A binder for this site on a TetR family transcriptional regulator has to handle two kinds of chemistry at once. The helices offer a greasy patch of isoleucine, leucine and tryptophan, but charged side chains of both signs lie close by. The problem is to cover the first while finding suitable partners for the second. Every structure and binding effect described here was inferred by computation, and none was observed in an experiment.

Target sequence: MKALIDEQLNEALQRVRSPEHGSTARDLVDTVAEGTPEAIMAWLRRTSDNWPAIRPIIRIGRDASVVDPDLPDLVERWLEEAISDIEDGLTAAGRLAPHQRHFRGVLAMSQLDYVAQHWDHADWKLDREQMLEELGASWVRLLT

Starting nanobody: EVQLVESGGGLVQAGGSLRLSCVASGITVEDALLAWYRQPPGNERDWVATIFLDLLAYADSVKGRFTVSRDNAKNTLYLQMNSLEPEDTATYYCWDNKYNIWGQGTLVTVSS

Backbone model:
């Protein structure tokens, strides 16, 4: 019992406490500021592992917004924070013209949101890795 | 630095209850999109529940038995687990969406 518990804890900690996950206060900002295809792909892979946790809460928030006007602000706030993080990363890197940065974030997040919301039931004739490569290539084009 | 620390796991009889805690630092739980996951022995990590502001979502396997909540004054996320079954045996983790940070996990063992 004790040795099995210790082994499982160690394995879990190794999986979730990677250096690129654990220590920064603004992971998306830093990813975009670095701006390499490798950084962007790594971020998208890590994020996609957690789409099962995000998809249901976003669906609930969007469905509820039909009958409660306060709830559209919650999902929109979440998206706006990510868009602002992308804009901040582009600004820190001095990349793209200032007037492009926010809208490039809008485009990047719209792609991510749509794919994440539909991936669990869509048949887009791609496997997960192929989909991430396409999404990643689009993000590289938008943000570099 | 963002850090999440789970506690409250232990051994419990089937039908029993436990409350898990996840203390956060470096983020404000009131504003965060946070989730509980679990990893059964020898299996993949499974999503359990998500909280974001006033929105709550649960996996079908735990609906009606588990409740996620938070205490903003203590900057702490909770998972109340009732009517526990042996299939709930797992290491439970809290997770933060913005920084993709995991806690170290806390083991829950449900004996029949």
């Amino acid at each position: 019992m004790k040795a099995l518990i210790d082994e499982q804890l160690n394995e879990a900690l190794q999986r979730v406490r990677s250096p690129e996950h654990g220590s920064t206060a603004r992971d998306l900002v830093d990813t975009v500021a670095e701006g390499t295809p490798e950084a962007i792909m790594a971020w998208l892979r890590r994020t996609s592992d957690n789409w099962p946790a995000i998809r249901p809460i976003i669906r609930i928030g969007r469905d509820a917004s039909v009958v409660d006007p306060d709830l559209p602000d919650l999902v929109e706030r979440w998206l706006e924070e990510a868009i602002s993080d992308i804009e901040d990363g582009l600004t820190a890197a001095g990349r793209l013209a200032p007037h492009q940065r926010h809208f490039r974030g809008v485009l990047a997040m719209s792609q991510l949101d749509y794919v994440a919301q539909h991936w669990d039931h869509a048949d887009w004739k791609l496997d997960r890795e192929q989909m991430l490569e396409e999404l990643g290539a689009s993000w590289v084009r938008l943000l570099t | 630095e963002v850090q999440l620390v789970e506690s409250g796991g232990g051994l419990v009889q089937a039908g029993g209850s436990l409350r898990l805690s996840c203390v956060a630092s470096g983020i404000t739980v009131e504003d965060a999109l946070l989730a509980w996951y679990r990893q059964p022995p020898g299996n993949e990590r499974d999503w359990v529940a998500t909280i974001f502001l006033d929105l709550l979502a649960y996996a079908d396997s735990v609906k009606g038995r588990f409740t996620v909540s938070r205490d903003n004054a203590k900057n702490t996320l909770y998972l109340q687990m009732n009517s526990l079954e042996p299939e709930d045996t797992a290491t439970y983790y809290c997770w933060d969406n913005k920084y993709n940070i995991w806690g170290q996990g806390t083991l829950v063992t449900v004996s029949s």

Numbering runs sequentially along each chain, without an antibody scheme. In the starting model, the nanobody's CDR2 lay across the target's I57, L74 and W78, its framework residues Y37 and W47 sat against the target's A53, and CDR3 reached toward the target's A25, R46 and D85. Mutations are always in the nanobody, and each design was built on the running best and compared with it.

## Design 1: F52→R

F52, in CDR2, packed against the target's W78. With arginine there, predicted binding was much weaker. The new side chain still touched W78, but the pose shifted, and its positive charge sat near the target's R77, which probably repelled it.

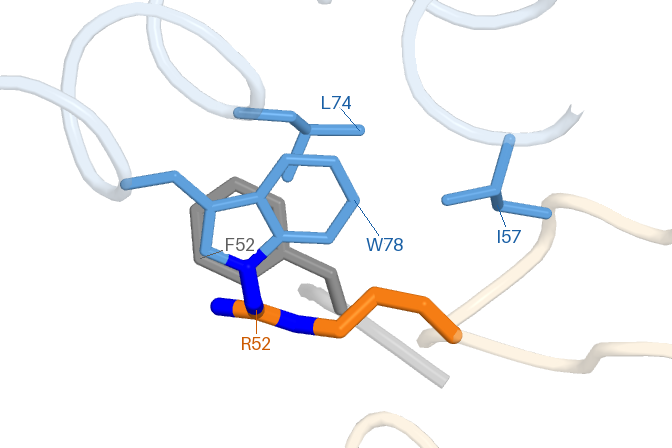
F52→R near the target's I57, L74 and W78, with the old side chain gray, the new one orange and target residues blue. These views use one predicted model apiece and draw its polar contacts as dashes; the description keeps to bonds found in a majority of the models.

## Design 2: L56→I

L56, also in CDR2, only grazed the target's I57 and I60. Swapping it for its isomer left predicted binding about the same, and the starting nanobody remained the running best. Despite a shift in pose, isoleucine made equally little contact.

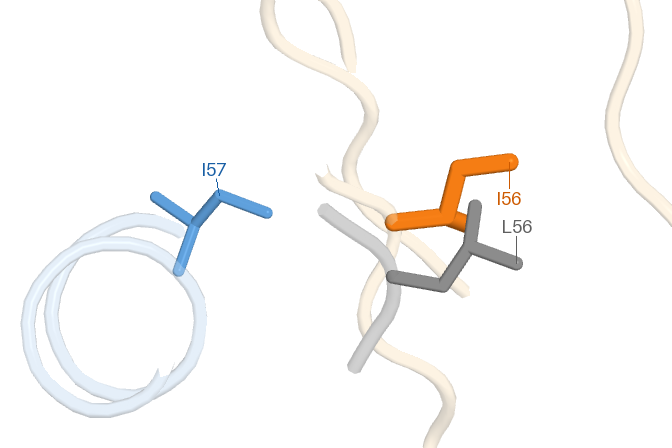
L56→I beside the target's I57.

## Design 3: L55→F

Neighboring L55 rested on the target's I57, G61 and L74. Phenylalanine was predicted to improve binding, and this design became the running best. The ring kept I57 and L74 and traded G61 for I60 and A64, suggesting that it filled this hydrophobic patch more fully. As the pose adjusted, the binder's F52 also reached I57, and its L53 reached R77.

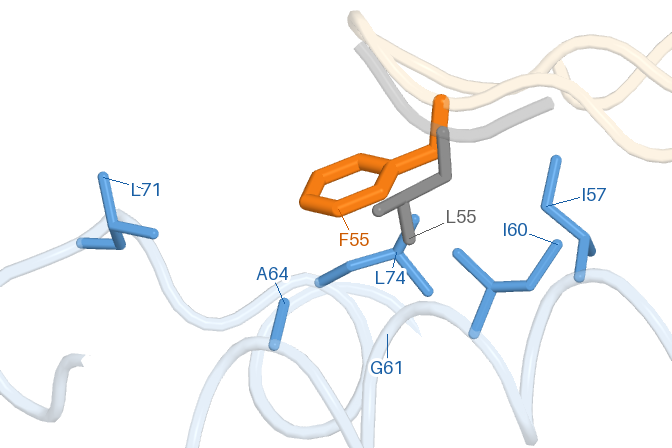
L55→F among the target's I57, I60, G61, A64 and L74.

## Design 4: F55→M and Y99→R

F55 covered the target's I57, I60, A64 and L74, while Y99, in CDR3, leaned on D27. By the model, the double mutant was far less likely to bind. Methionine held only I57 and I60, arginine hydrogen-bonded to the target's H21, and the binder's F52 and L53 left L74 as the pose moved. Either mutation could have driven the rearrangement.

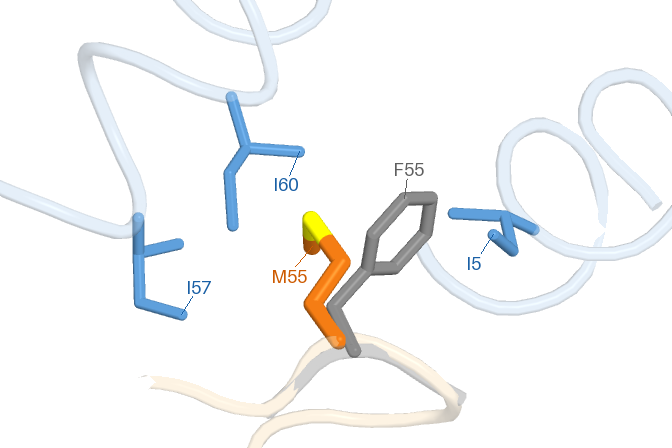
F55→M near the target's I5, I57 and I60, with the old binder laid onto the new pose.

## Design 5: L33→F, F52→Y and L56→I

L33, in CDR1, barely reached the target's I57 and W78. F52 packed on I57, L74 and W78, and L56 skimmed I57 and I60. Predicted binding was stronger, and all three mutations were carried forward.

F33 now packed against I54, I57 and W78. Y52 kept L74 and W78 while its hydroxyl hydrogen-bonded to the target's E81, and I56 stayed peripheral. Fuller packing and the new bond plausibly outweighed a lost salt bridge between the binder's D31 and the target's R77, though neither aromatic mutation was tested alone.

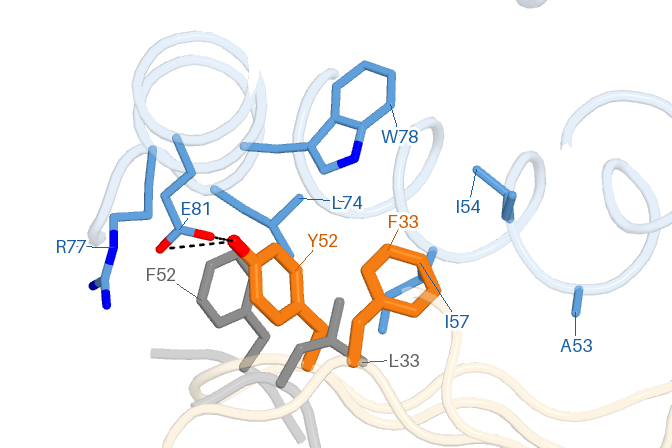
F52→Y and L33→F with the target's I54, I57, L74, W78 and E81.

## Design 6: F55→M

This time methionine alone replaced the ring lying on the target's I57, I60, A64 and L74. It was predicted to impair binding. The flexible chain missed A64, and in the shifted pose the binder's Y52 lost L74 and its L53 lost R77. The ring may have helped seat the whole loop.

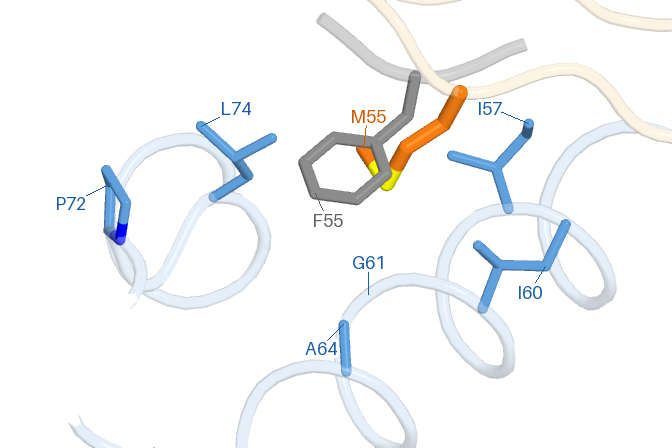
F55→M with the target's I57, I60, A64 and L74.

## Design 7: V29→I, F55→L and Y99→E

V29, in CDR1, had no steady contact, F55 occupied its hydrophobic patch, and Y99 touched the target's D27. Together, the mutations made predicted binding much weaker. I29 found no partner, leucine gave up the target's I60 and A64, and glutamate only brushed T24 through D27. The pose moved, and Y52 lost its bond to E81. Poorer packing and an acid placed near D27 may both have contributed.

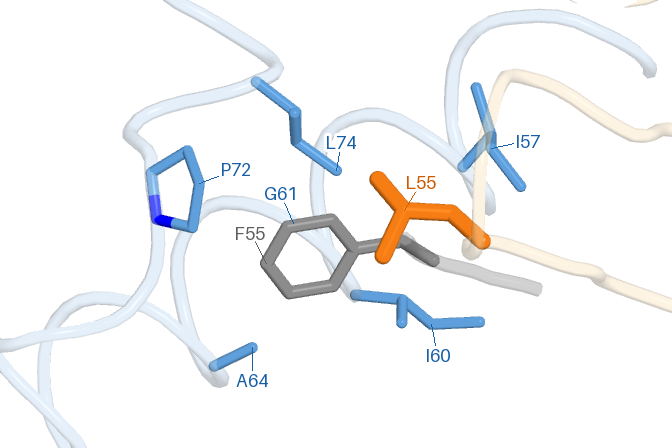
F55→L with the target's I57, I60, G61, A64 and L74.

## Design 8: W95→Y and I101→R

In CDR3, W95 packed on the target's N50, A53 and I54, and I101 touched A25. The pair of mutations left the nanobody far less likely to bind, by the model. It could not be placed with confidence, so there were no reliable contacts to explain the loss.

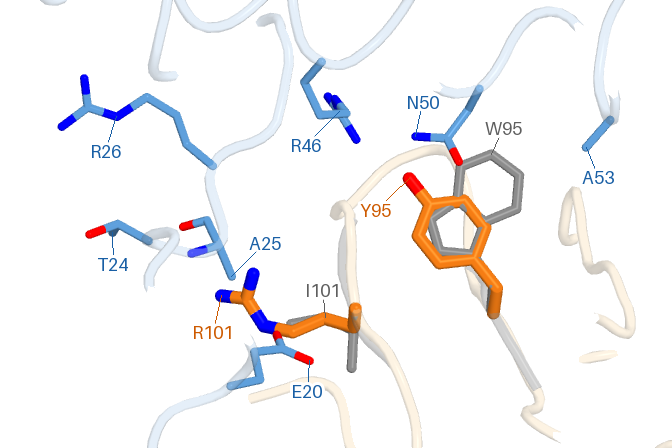
W95→Y and I101→R laid onto the earlier design's pose, near the target's A25, R26, N50 and A53.

## Design 9: K98→Q

K98, in CDR3, formed a salt bridge with the target's D85. Neutral glutamine weakened predicted binding. It packed on the target's R26 and hydrogen-bonded to E81 and the backbone of D27, but these contacts apparently could not replace the charge pair.

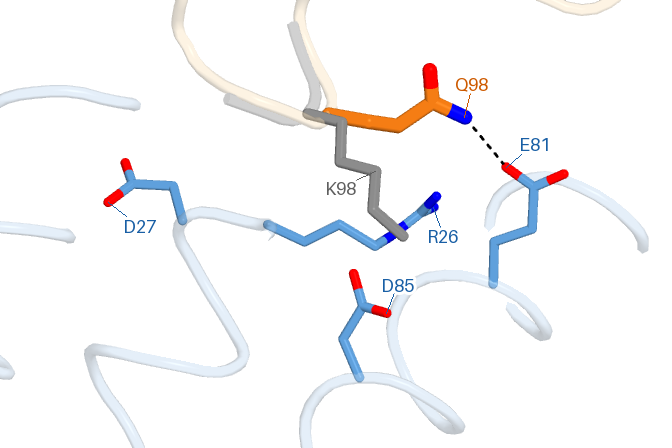
K98→Q among the target's R26, D27, E81 and D85.

## Design 10: F33→M and A57→I

The binder's F33 contacted the target's I54, I57 and W78, and its A57, in CDR2, sat against P56 and I57. These mutations were predicted to impair binding severely. The pose shifted, yet methionine kept all three partners and isoleucine added I60, so the contacts did not explain the outcome.

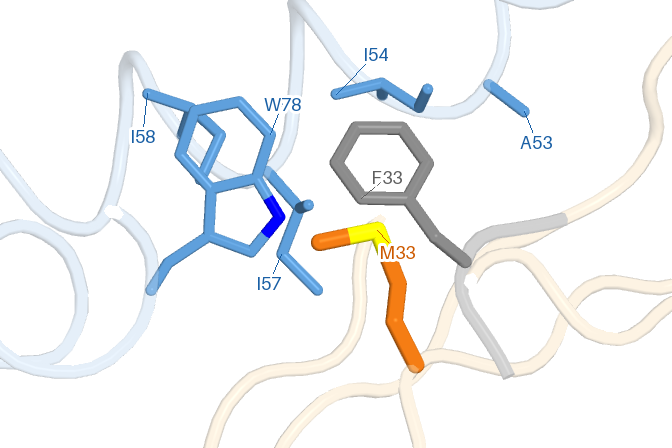
F33→M with the target's I54, I57 and W78.

## Design 11: F55→V

Valine brought a short, branched side chain to the site where F55 met the target's I57, I60, A64 and L74. The result was less likely to bind, by the model. The pose moved, and valine, like leucine and methionine, missed A64. Being hydrophobic seemed insufficient without the ring's size and shape.

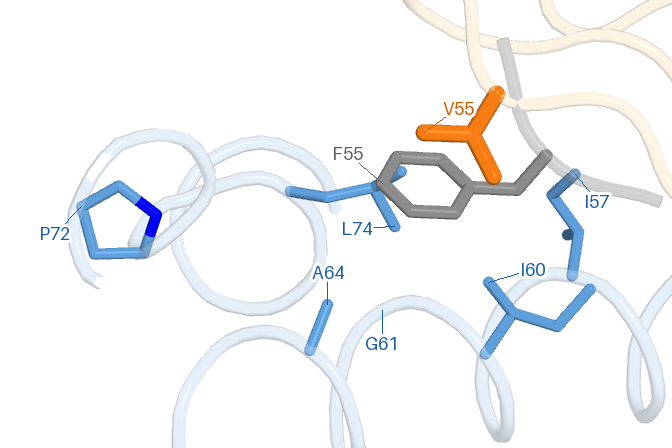
F55→V with the target's I57, I60, A64 and L74.

## Design 12: K98→Y

Tyrosine replaced the lysine paired with the target's D85, and predicted binding became much weaker. Y98 made only a backbone hydrogen bond to the target's T24. In the altered pose, the binder's Y52 lost W78 and E81, and its L53 lost L74. As with glutamine, the missing charge was a likely cause, perhaps compounded by the ring's bulk.

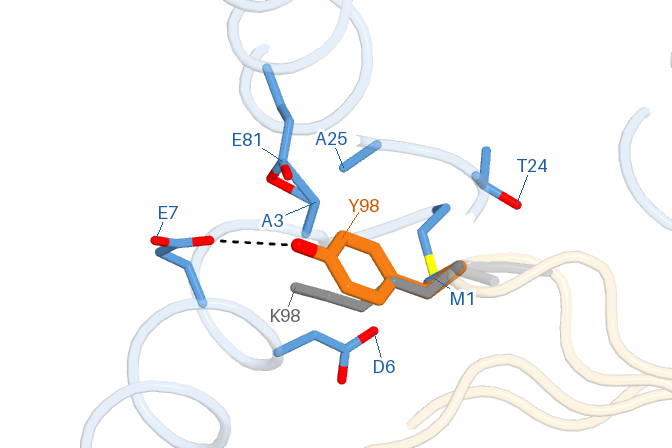
K98→Y near the target's T24, A25 and E81, with the old binder laid onto the new pose.

## Design 13: F33→L and I101→P

F33 spanned the target's I54, I57 and W78, while I101 rested on A25. The model rated this combination far less likely to bind. Leucine reached only I57, proline hardly touched A25, and the shift in pose broke Y52's bond to E81. Lost packing and a constrained CDR3 backbone were both plausible causes.

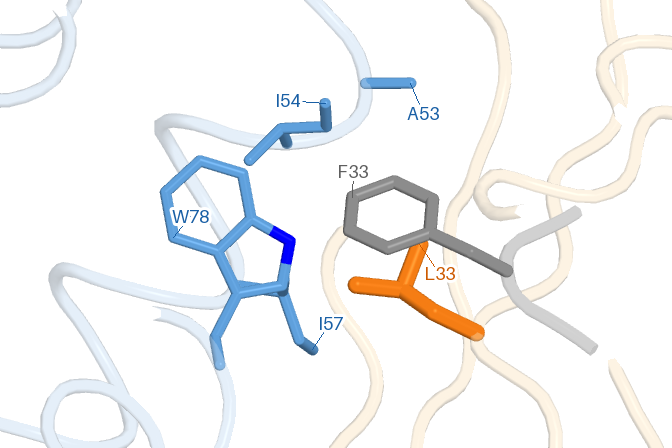
F33→L with the target's I54, I57 and W78.

## Design 14: D54→L and N100→T

D54, in CDR2, had no steady partner. N100, in CDR3, hydrogen-bonded to the target's S23 and packed on R46. Predicted binding was far weaker with the two mutations. Leucine found the target's I5 and threonine bonded to R46, but the binder moved, losing its K98 salt bridge to D85 and its Y52 bond to E81. The new contacts seemed a poor exchange.

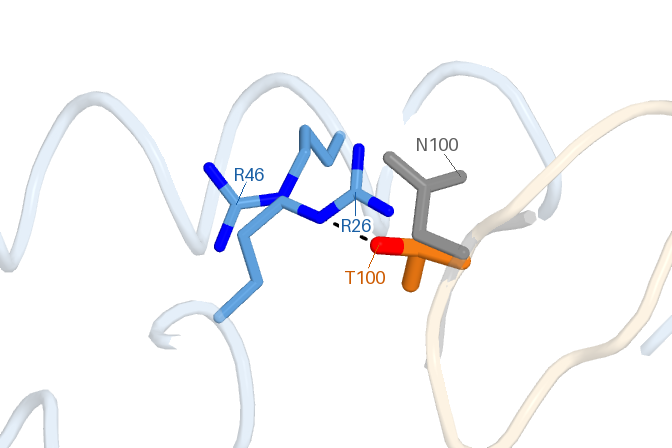
N100→T near the target's R26 and R46, with the old binder laid onto the new pose.

## Design 15: F33→H

Histidine put a smaller, polar ring where F33 packed on the target's I54, I57 and W78. This single mutation was predicted to impair binding sharply. Only the I54 contact survived, and the shifted binder also lost its salt bridge to D85. The greasy surroundings probably suited a polar ring badly.

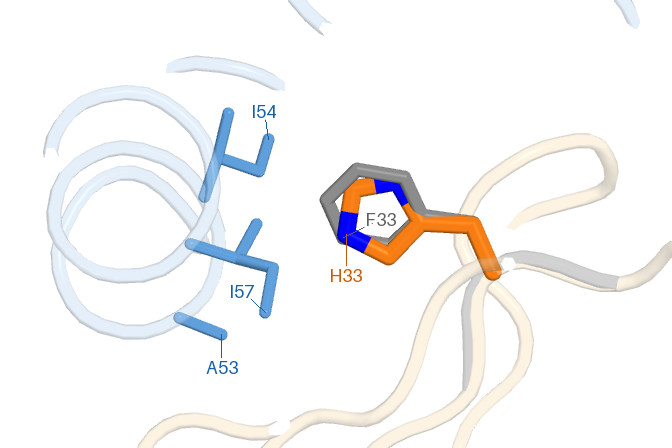
F33→H near the target's A53, I54 and I57, with the old binder laid onto the new pose.

## Design 16: L53→M and K98→R

L53, in CDR2, packed on the target's L74 and R77, and K98 paired with D85. Predicted binding was stronger, making this the running best.

Methionine kept both partners and extended to the target's P72. Arginine preserved the D85 salt bridge, packed on R26 and E81, and hydrogen-bonded to the backbones of D27 and E81, which may have offset the nearby positive charge of R26. The binder's D31 also regained its salt bridge to R77. Both longer side chains could have contributed.

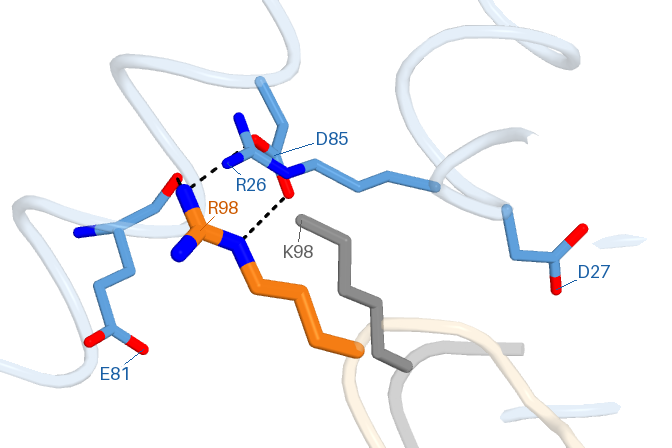
K98→R among the target's R26, D27, E81 and D85.

## Design 17: F33→W, M53→S and I101→D

F33 lay on the target's I54, I57 and W78, M53 on P72, L74 and R77, and I101 on S23. By the model, this variant was much less likely to bind. No trustworthy pose emerged, so crowding by tryptophan, lost packing with serine and the added charge remained only possible explanations.

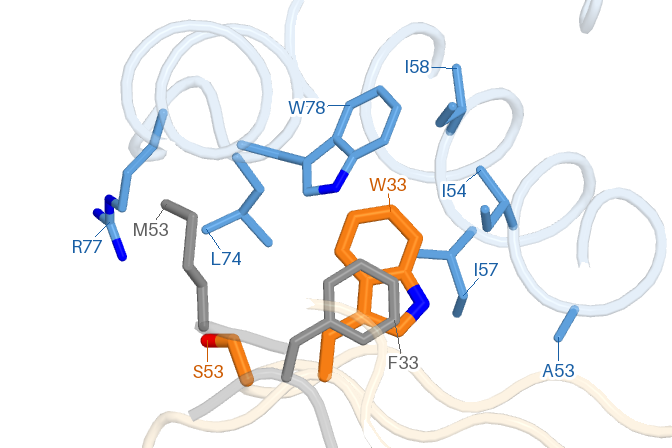
F33→W and M53→S with the target's I54, I57, L74, R77 and W78.

## What the target wants

Design 16 was the best overall, with a confidently modelled interface and far stronger predicted binding than the start. It carried L33→F, F52→Y, L53→M, L55→F, L56→I and K98→R.

Final nanobody: EVQLVESGGGLVQAGGSLRLSCVASGITVEDAFLAWYRQPPGNERDWVATIYMDFIAYADSVKGRFTVSRDNAKNTLYLQMNSLEPEDTATYYCWDNRYNIWGQGTLVTVSS

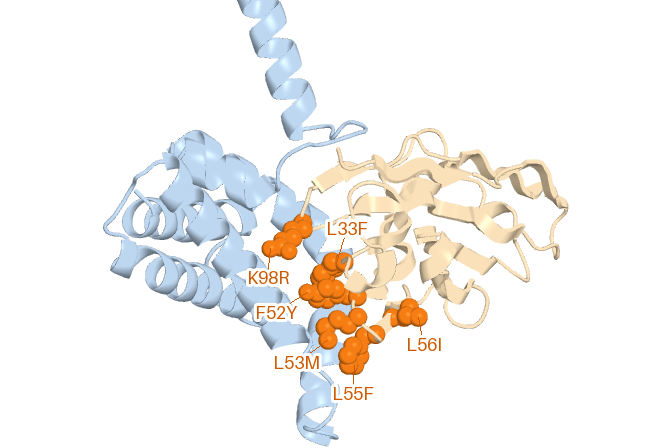
The final complex, with the target pale blue, the binder pale orange and side chains that differ from the start as orange spheres.

The predictions favored phenylalanine at binder positions 33 and 55, covering the target's I54, I57, I60, A64, L74 and W78. They also favored a positive side chain at 98 that could reach the target's D85. Tyrosine at 52, which both packed and bonded to E81, and methionine at 53 suited the edge of the hydrophobic patch, although each arrived with other mutations. The binder's Y37, W47, T50 and W95 supported the interface around the target's N50 through I57 but were never tested singly, and position 56 accepted leucine or isoleucine.

The predictions argued against arginine at 52 beside the target's R77, a polar ring at 33, smaller or more flexible side chains at 55, and a neutral residue at 98. New contacts elsewhere did not rescue designs that lost the central packing or the salt bridge to D85.